# Nanobody substitutions at a helical face of a NifU family protein

An arginine near the end of a helix was the most distinctive residue of this site, offering a positive charge and a long aliphatic stem beside a patch of nonpolar side chains. The target was a NifU family protein from Bacteria candidate phyla, possibly a single domain of it, and the binder was a 118-residue nanobody. All structures were modelled and all effects on binding computed from them, with nothing measured.

Target sequence: MATQAALDHALDELRPGFQADGFEIHVASIEAGDVVVVRIQHRPDACEECLIPDDMLTAMLETVMRRVAPEVAAVALEHETIDG

Starting nanobody: QVQLVESGGGLVQPGGSLRLSCAASGFTFSDADMNWYRQVPGQGLEWVTSIYDDGTIYYADSVKGRFTVSRDNPKSTVSLQMNSLKPEDTGVYYCMAFEPHPIIKFHWGQGTQVTVSS

This is the structural model for those sequences.
């Protein structure tokens, strides 16, 4: 399995698009069974309607992660509201 | 302007074969990674296979040895040959394109139904 830092670096190309819509993303942990936990932080000004449904979002993140680490079994999302 | 159109779905008996096709337009196909996902009604999407811009291919364990993905860059198509079909392969199959540069973009097709039933 790639390191948490390497998987987080794979999100670098996605991050600006999320930030433009008011979301911060990062890899929070790697769990048993090669599950990568991605945290999505919602700023107060986030465009909530811009965020696609979680099942589509996990599919997209899995695609990005598997490009770095083909052994990734799944992405799990954790949503968090943060103050701006 | 971007379109992904899946075709080739249908009803087939267990053990049968189908060939799905995804016709792409409106983006630089040769620079994109192409993916097949499937959805069981009322559940999330399950990854089936990916074929990257450099031709590297990966399959989900549940389909290895039975499914073959290919791409034709001059024709902007990706295909999925599905052999030895099982009832658990039933679902709506979606083509998805991932463009990594200059800005990451994802494009989804509308899906084609595959039903494997006696």

Residues were numbered sequentially along each chain, without an antibody numbering scheme. The target's arginine, R67, began in a salt bridge with binder D33 and against binder Y52 and P100. In CDR3, binder M96, F98, I104 and F106 together covered target E13, L14, M60, T63 and V64. The framework also took part, with binder Y37, L45, W47 and W108 lying along the target helix from M56 to R66.

## I104F

Binder I104, in CDR3, rested against target E13 and L14. With phenylalanine there, the variant was predicted to bind better and became the working design. F104 kept both contacts and added target V64, suggesting that the longer ring bridged the two helices where isoleucine fell short.

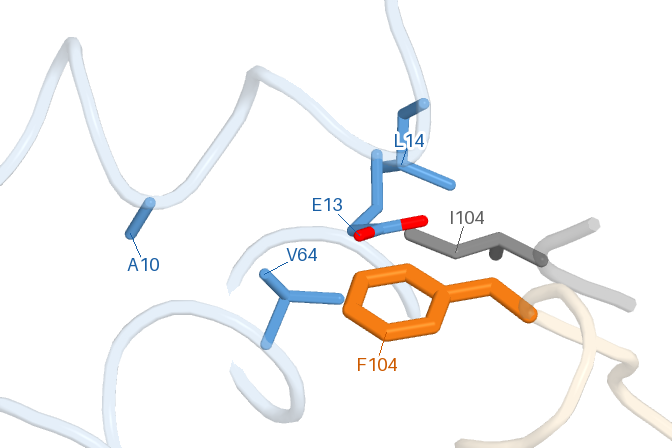
I104F beside target A10, E13, L14 and V64, with the old side chain gray, the new one orange and target residues blue. Throughout, dashed lines are the polar contacts of just the one model drawn; only those that persist from model to model count as bonds in the text.

## Y52F/F104H

Binder Y52, in CDR2, only grazed target R66 and R67, while F104 lay against target E13, L14 and V64. Predicted binding was essentially unchanged by the pair, which was not kept.

F52 settled against both arginines, and H104 retained the ring's contacts while hydrogen bonding to target E13. Binder D53 gained a salt bridge to target R67, but binder Y37 lost its hydrogen bond to target T63. Gains and losses may have cancelled, though neither substitution was tested alone.

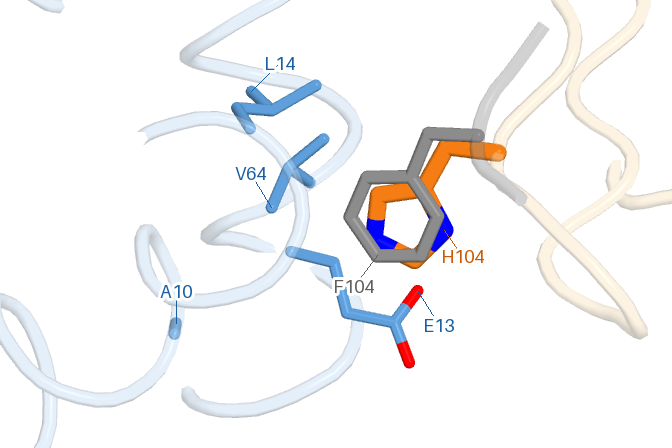
F104H with target A10, E13, L14 and V64.

## F98Y/F104A

This variant added a hydroxyl to binder F98, which touched target T63, V64 and R67, and removed the F104 ring from target E13, L14 and V64. It was predicted to bind worse and was set aside.

Y98 stayed on target T63 and V64 and hydrogen bonded to E13, but A104 hardly reached E13 and L14. Target R67 gained the bridge from binder D53 and lost its contact with binder P100. The new polar contacts probably could not repay the lost nonpolar packing.

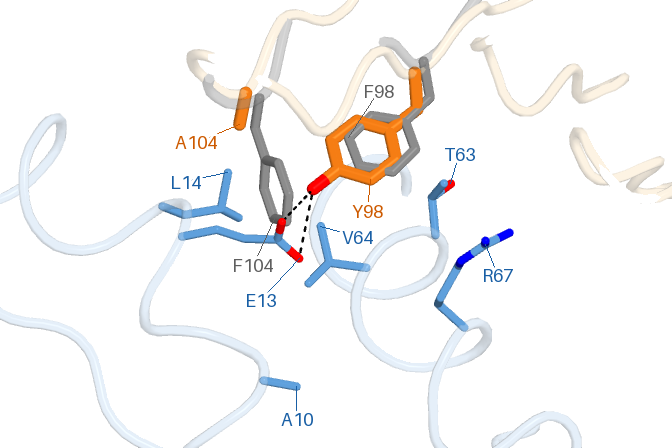
F98Y/F104A among target A10, E13, L14, T63, V64 and R67.

## F106I

Isoleucine replaced binder F106, a CDR3 residue seated on target M60 and V64. Predicted binding was weaker, so phenylalanine stayed. The variant could not be placed reliably, leaving its contacts unknown. A shorter, branched side chain may have been unable to cover the same surface.

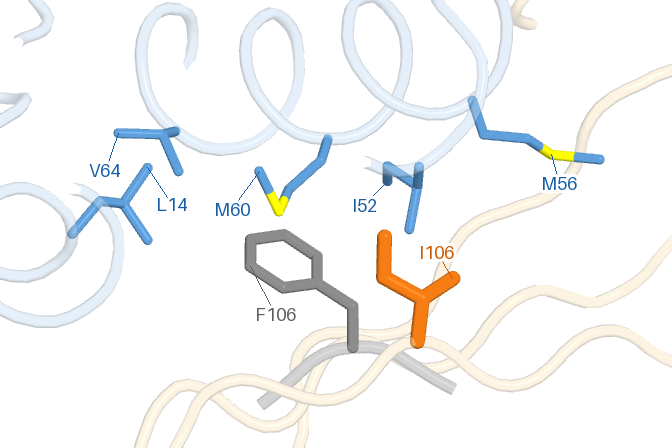
F106I near target L14, I52, M56, M60 and V64.

## F104M

The ring of binder F104, against target E13, L14 and V64, was exchanged for methionine. This variant was predicted to bind worse, and the working design kept F104. M104 reached the same target residues, and binder D53 bridged to target R67, so the contacts alone did not explain the result. A rigid, flat ring perhaps filled the space better than a flexible chain.

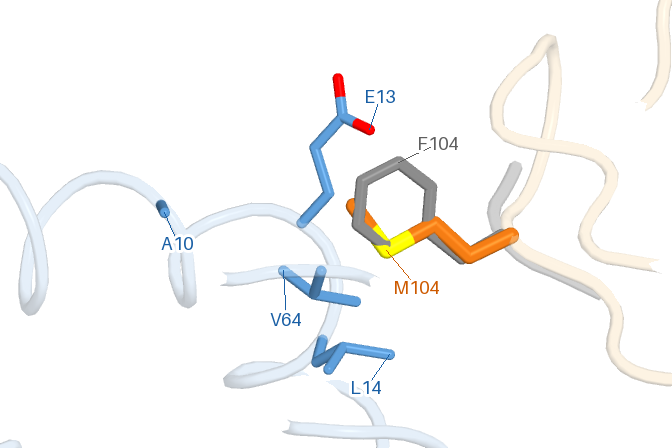
F104M alongside target A10, E13, L14 and V64.

## Y58H

Binder Y58, in CDR2, lay on target P70, in the loop beyond the helix. Histidine made no appreciable difference to predicted binding and was not adopted. H58 met the same proline, which suggested that either ring could serve at this edge of the site.

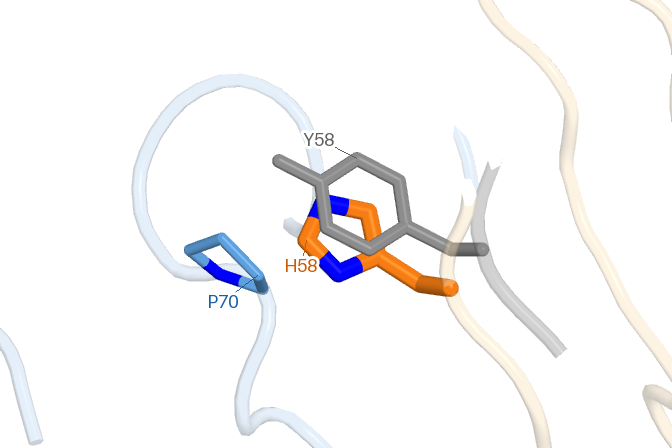
Y58H next to target P70.

## F98Y

Here tyrosine was the only substitution, replacing binder F98 against target T63, V64 and R67. Predicted binding was far weaker, and F98 was retained.

No dependable model of the complex emerged. The hydroxyl may have been crowded or buried without a partner. That would fit the milder loss with F98Y/F104A, where the smaller neighbour perhaps left it room to reach target E13.

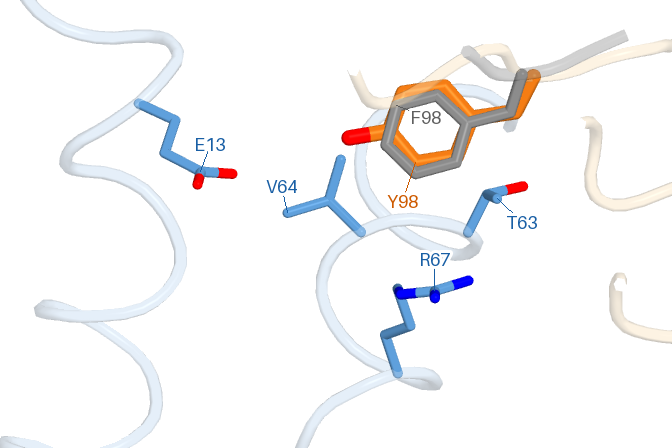
F98Y with target E13, T63, V64 and R67.

## Y52D/F104A

Aspartate replaced binder Y52, which brushed target R66 and R67, and alanine replaced F104 on target E13, L14 and V64. The variant was predicted to bind far worse and was dropped. Its position on the target was uncertain. An acid near two arginines apparently did not make up for removing two aromatic rings, although the cost could not be divided between the substitutions.

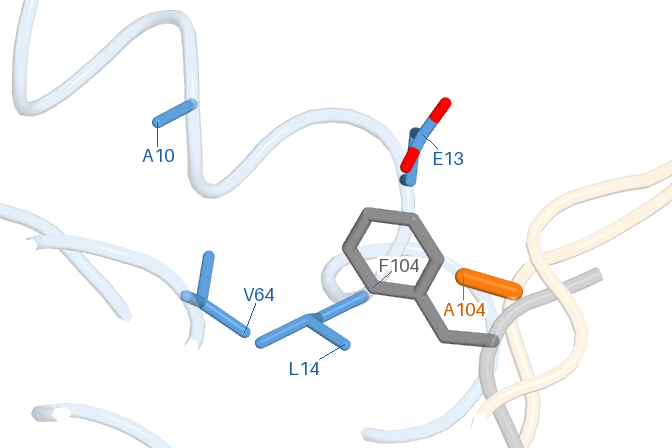
F104A beside target A10, E13, L14 and V64.

## Y52L/F98Y

Binder Y52, in light contact with target R66 and R67, became leucine, while F98, on target T63, V64 and R67, became tyrosine. Predicted binding was much weaker, leaving the working design as it was. There was no trustworthy arrangement to inspect. Since F98Y alone had also caused a large predicted loss, the result said little about leucine at binder position 52.

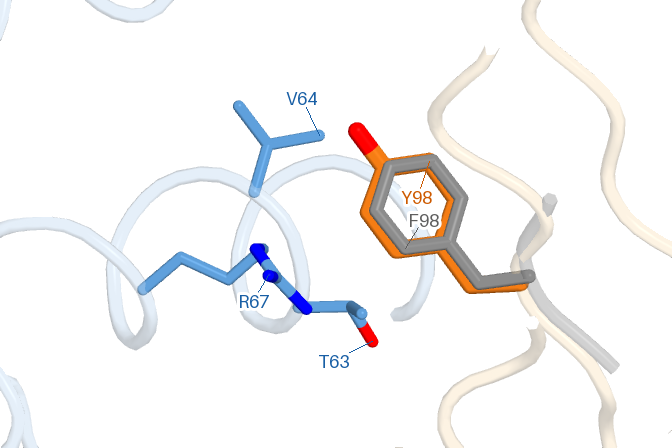
F98Y against target T63, V64 and R67.

## D33Y

Binder D33, in CDR1, formed a salt bridge with target R67. With tyrosine in its place, the nanobody was predicted to bind far worse, and the aspartate stayed. The new contacts could not be established, but a bulky neutral ring probably sacrificed the charge pairing and may also have crowded the arginine.

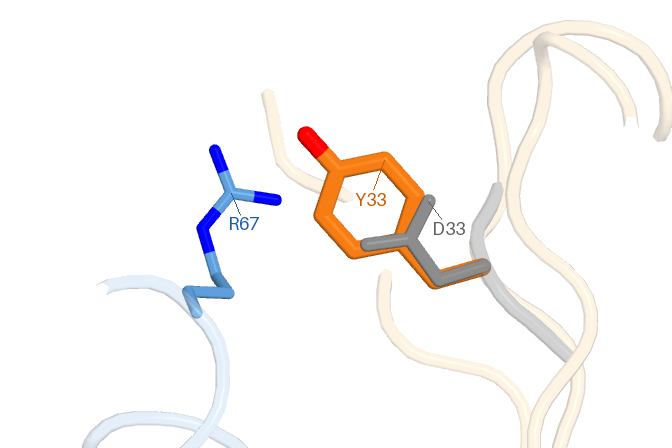
D33Y near target R67, with the variant laid onto the earlier design's pose.

## F106L

Leucine took the place of binder F106 on target M60 and V64. Weaker predicted binding ruled the substitution out.

L106 held target M60 but no longer reached V64. Binder Y37 lost its hydrogen bond to target T63, binder M96 left the same threonine, and binder L45 came away from target M56, although the bridge from binder D53 to target R67 appeared. Together with F106I, this suggested that the full ring helped seat the surrounding interface.

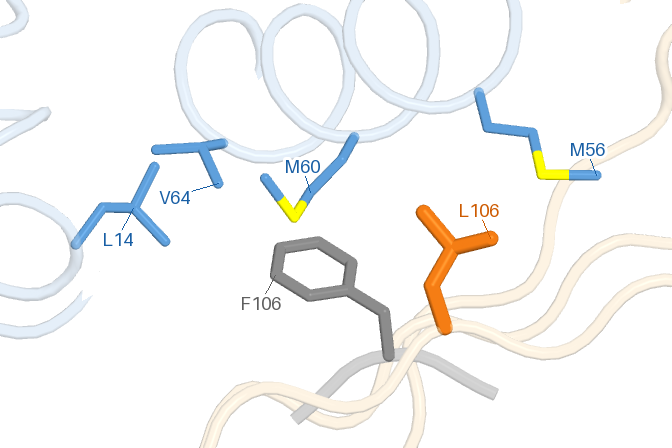
F106L among target L14, M56, M60 and V64.

## P100Q/F106Y

Both substitutions fell in CDR3, where binder P100 leaned on target R67 and F106 on target M60 and V64. The variant was predicted to bind much worse and was not carried forward. Its modelled placement was too doubtful to read. Glutamine might have loosened the loop, or the tyrosine hydroxyl might have been poorly suited to nonpolar surroundings.

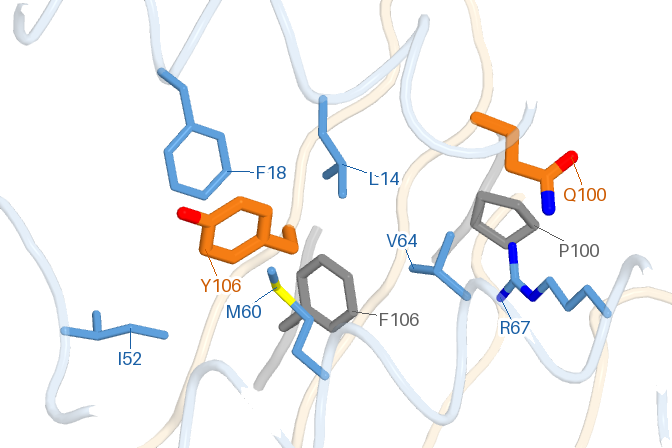
P100Q/F106Y with target L14, F18, I52, M60, V64 and R67.

## I103P

Binder I103, in CDR3, had no consistent contact with the target. Predicted binding was stronger with proline, and I103P joined I104F in the working design.

P103 made no lasting contact either, but neighbouring binder P102 now met target E13, and binder D53 paired with target R67. Proline restricts the backbone and may have held the loop in a suitable shape. The salt bridge was unlikely to be the whole reason, since it had also appeared in variants that brought no gain.

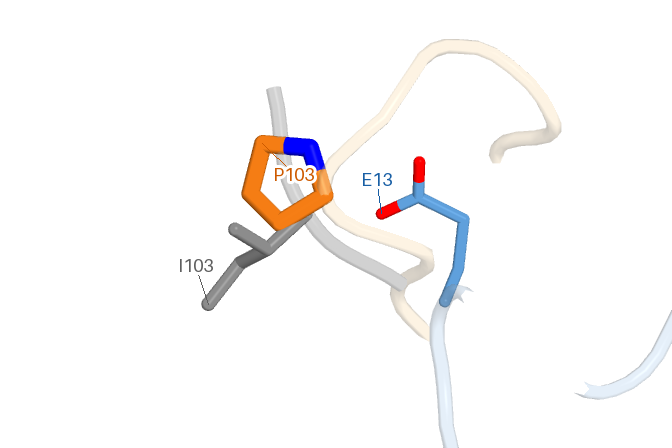
I103P shown with target E13.

## M96Y/H101Y

Tyrosines replaced two CDR3 residues: binder M96, which touched target T63, and H101, which had no regular partner on the target. The variant was predicted to bind far better, and both substitutions entered the working design.

Y96 spread across target A59, M60 and T63, while Y101 hydrogen bonded to target R67, which binder F98 also contacted. Binder Y37 traded its hydrogen bond with target T63 for one with E62, and binder W108 lost touch with target M56. Broader coverage of the helix and fuller enclosure of the arginine could both have helped, but their shares were not separated.

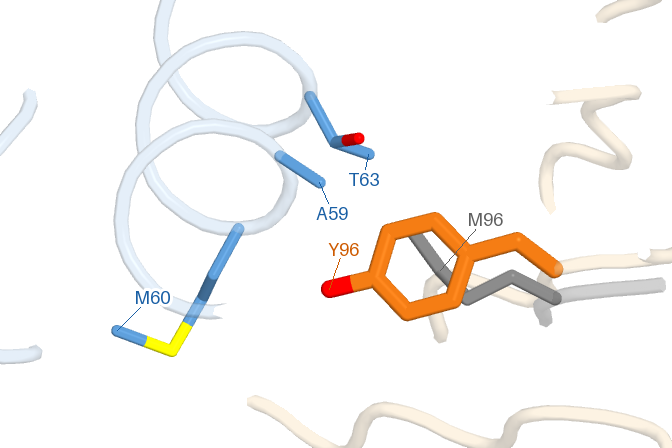
M96Y against target A59, M60 and T63.

## Y52Q/Y96S

Binder Y52 now hydrogen bonded to the backbone of target R66 and lay against R67, while Y96 covered target A59, M60 and T63. With glutamine and serine in their respective places, predicted binding was far weaker, so both tyrosines remained. The variant had no well-defined placement. Smaller polar side chains probably gave up packing in both regions, though either could have dominated the loss.

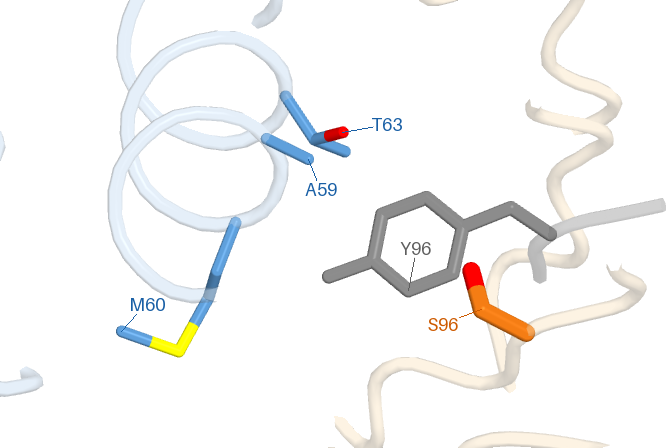
Y96S beside target A59, M60 and T63.

## P102R/F106M

Arginine replaced binder P102, which touched target E13, and methionine replaced F106, by now against target L14, M60 and V64. This pair was predicted to bind far worse and was discarded. Without a reliable complex, there was no evidence that the arginine paired with target E13. Lost loop rigidity, lost ring packing or both were plausible causes.

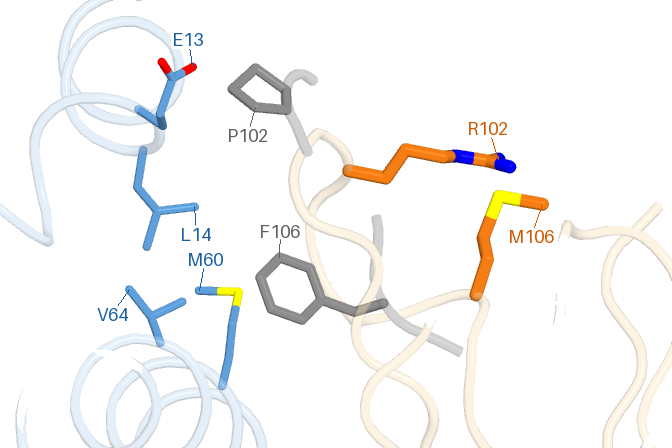
P102R/F106M near target E13, L14, M60 and V64, with the variant laid onto the earlier design's pose.

## M96Y/H101Y/I103P/I104F

The best design overall combined these four CDR3 substitutions. It was predicted to bind far better than the starting nanobody, and its interface was modelled with confidence.

Final nanobody: QVQLVESGGGLVQPGGSLRLSCAASGFTFSDADMNWYRQVPGQGLEWVTSIYDDGTIYYADSVKGRFTVSRDNPKSTVSLQMNSLKPEDTGVYYCYAFEPYPPFKFHWGQGTQVTVSS

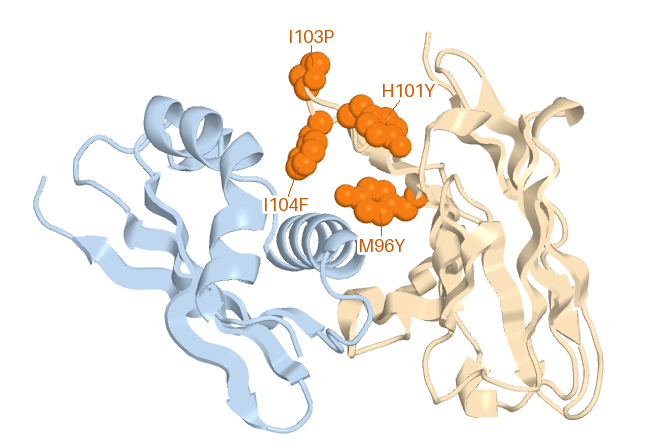
The whole final complex, with the target pale blue, the binder pale orange and side chains that differ from the start as orange spheres.

## What the target asked of a binder

The predictions favored surrounding target R67 with acids and rings. Binder D33 and D53 supplied salt bridges, Y101 a hydrogen bond, and Y52, F98 and P100 packing. At the edge, target P70 accepted tyrosine or histidine at binder position 58, while framework residues Y37, L45, W47 and W108 lined the helix and were never varied.

Across target L14, A59, M60, T63 and V64, the preference was for aromatic side chains: phenylalanine at binder positions 98, 104 and 106, and tyrosine at 96, introduced only together with Y101. Proline was favored at binder position 103, probably for loop shape.

The predictions argued against replacing binder D33 with tyrosine, adding a hydroxyl to F98, or exchanging F104 or F106 for aliphatic side chains. Removing the rings at binder positions 52 and 96 or the prolines at 100 and 102 also accompanied much weaker predicted binding, though only in paired substitutions.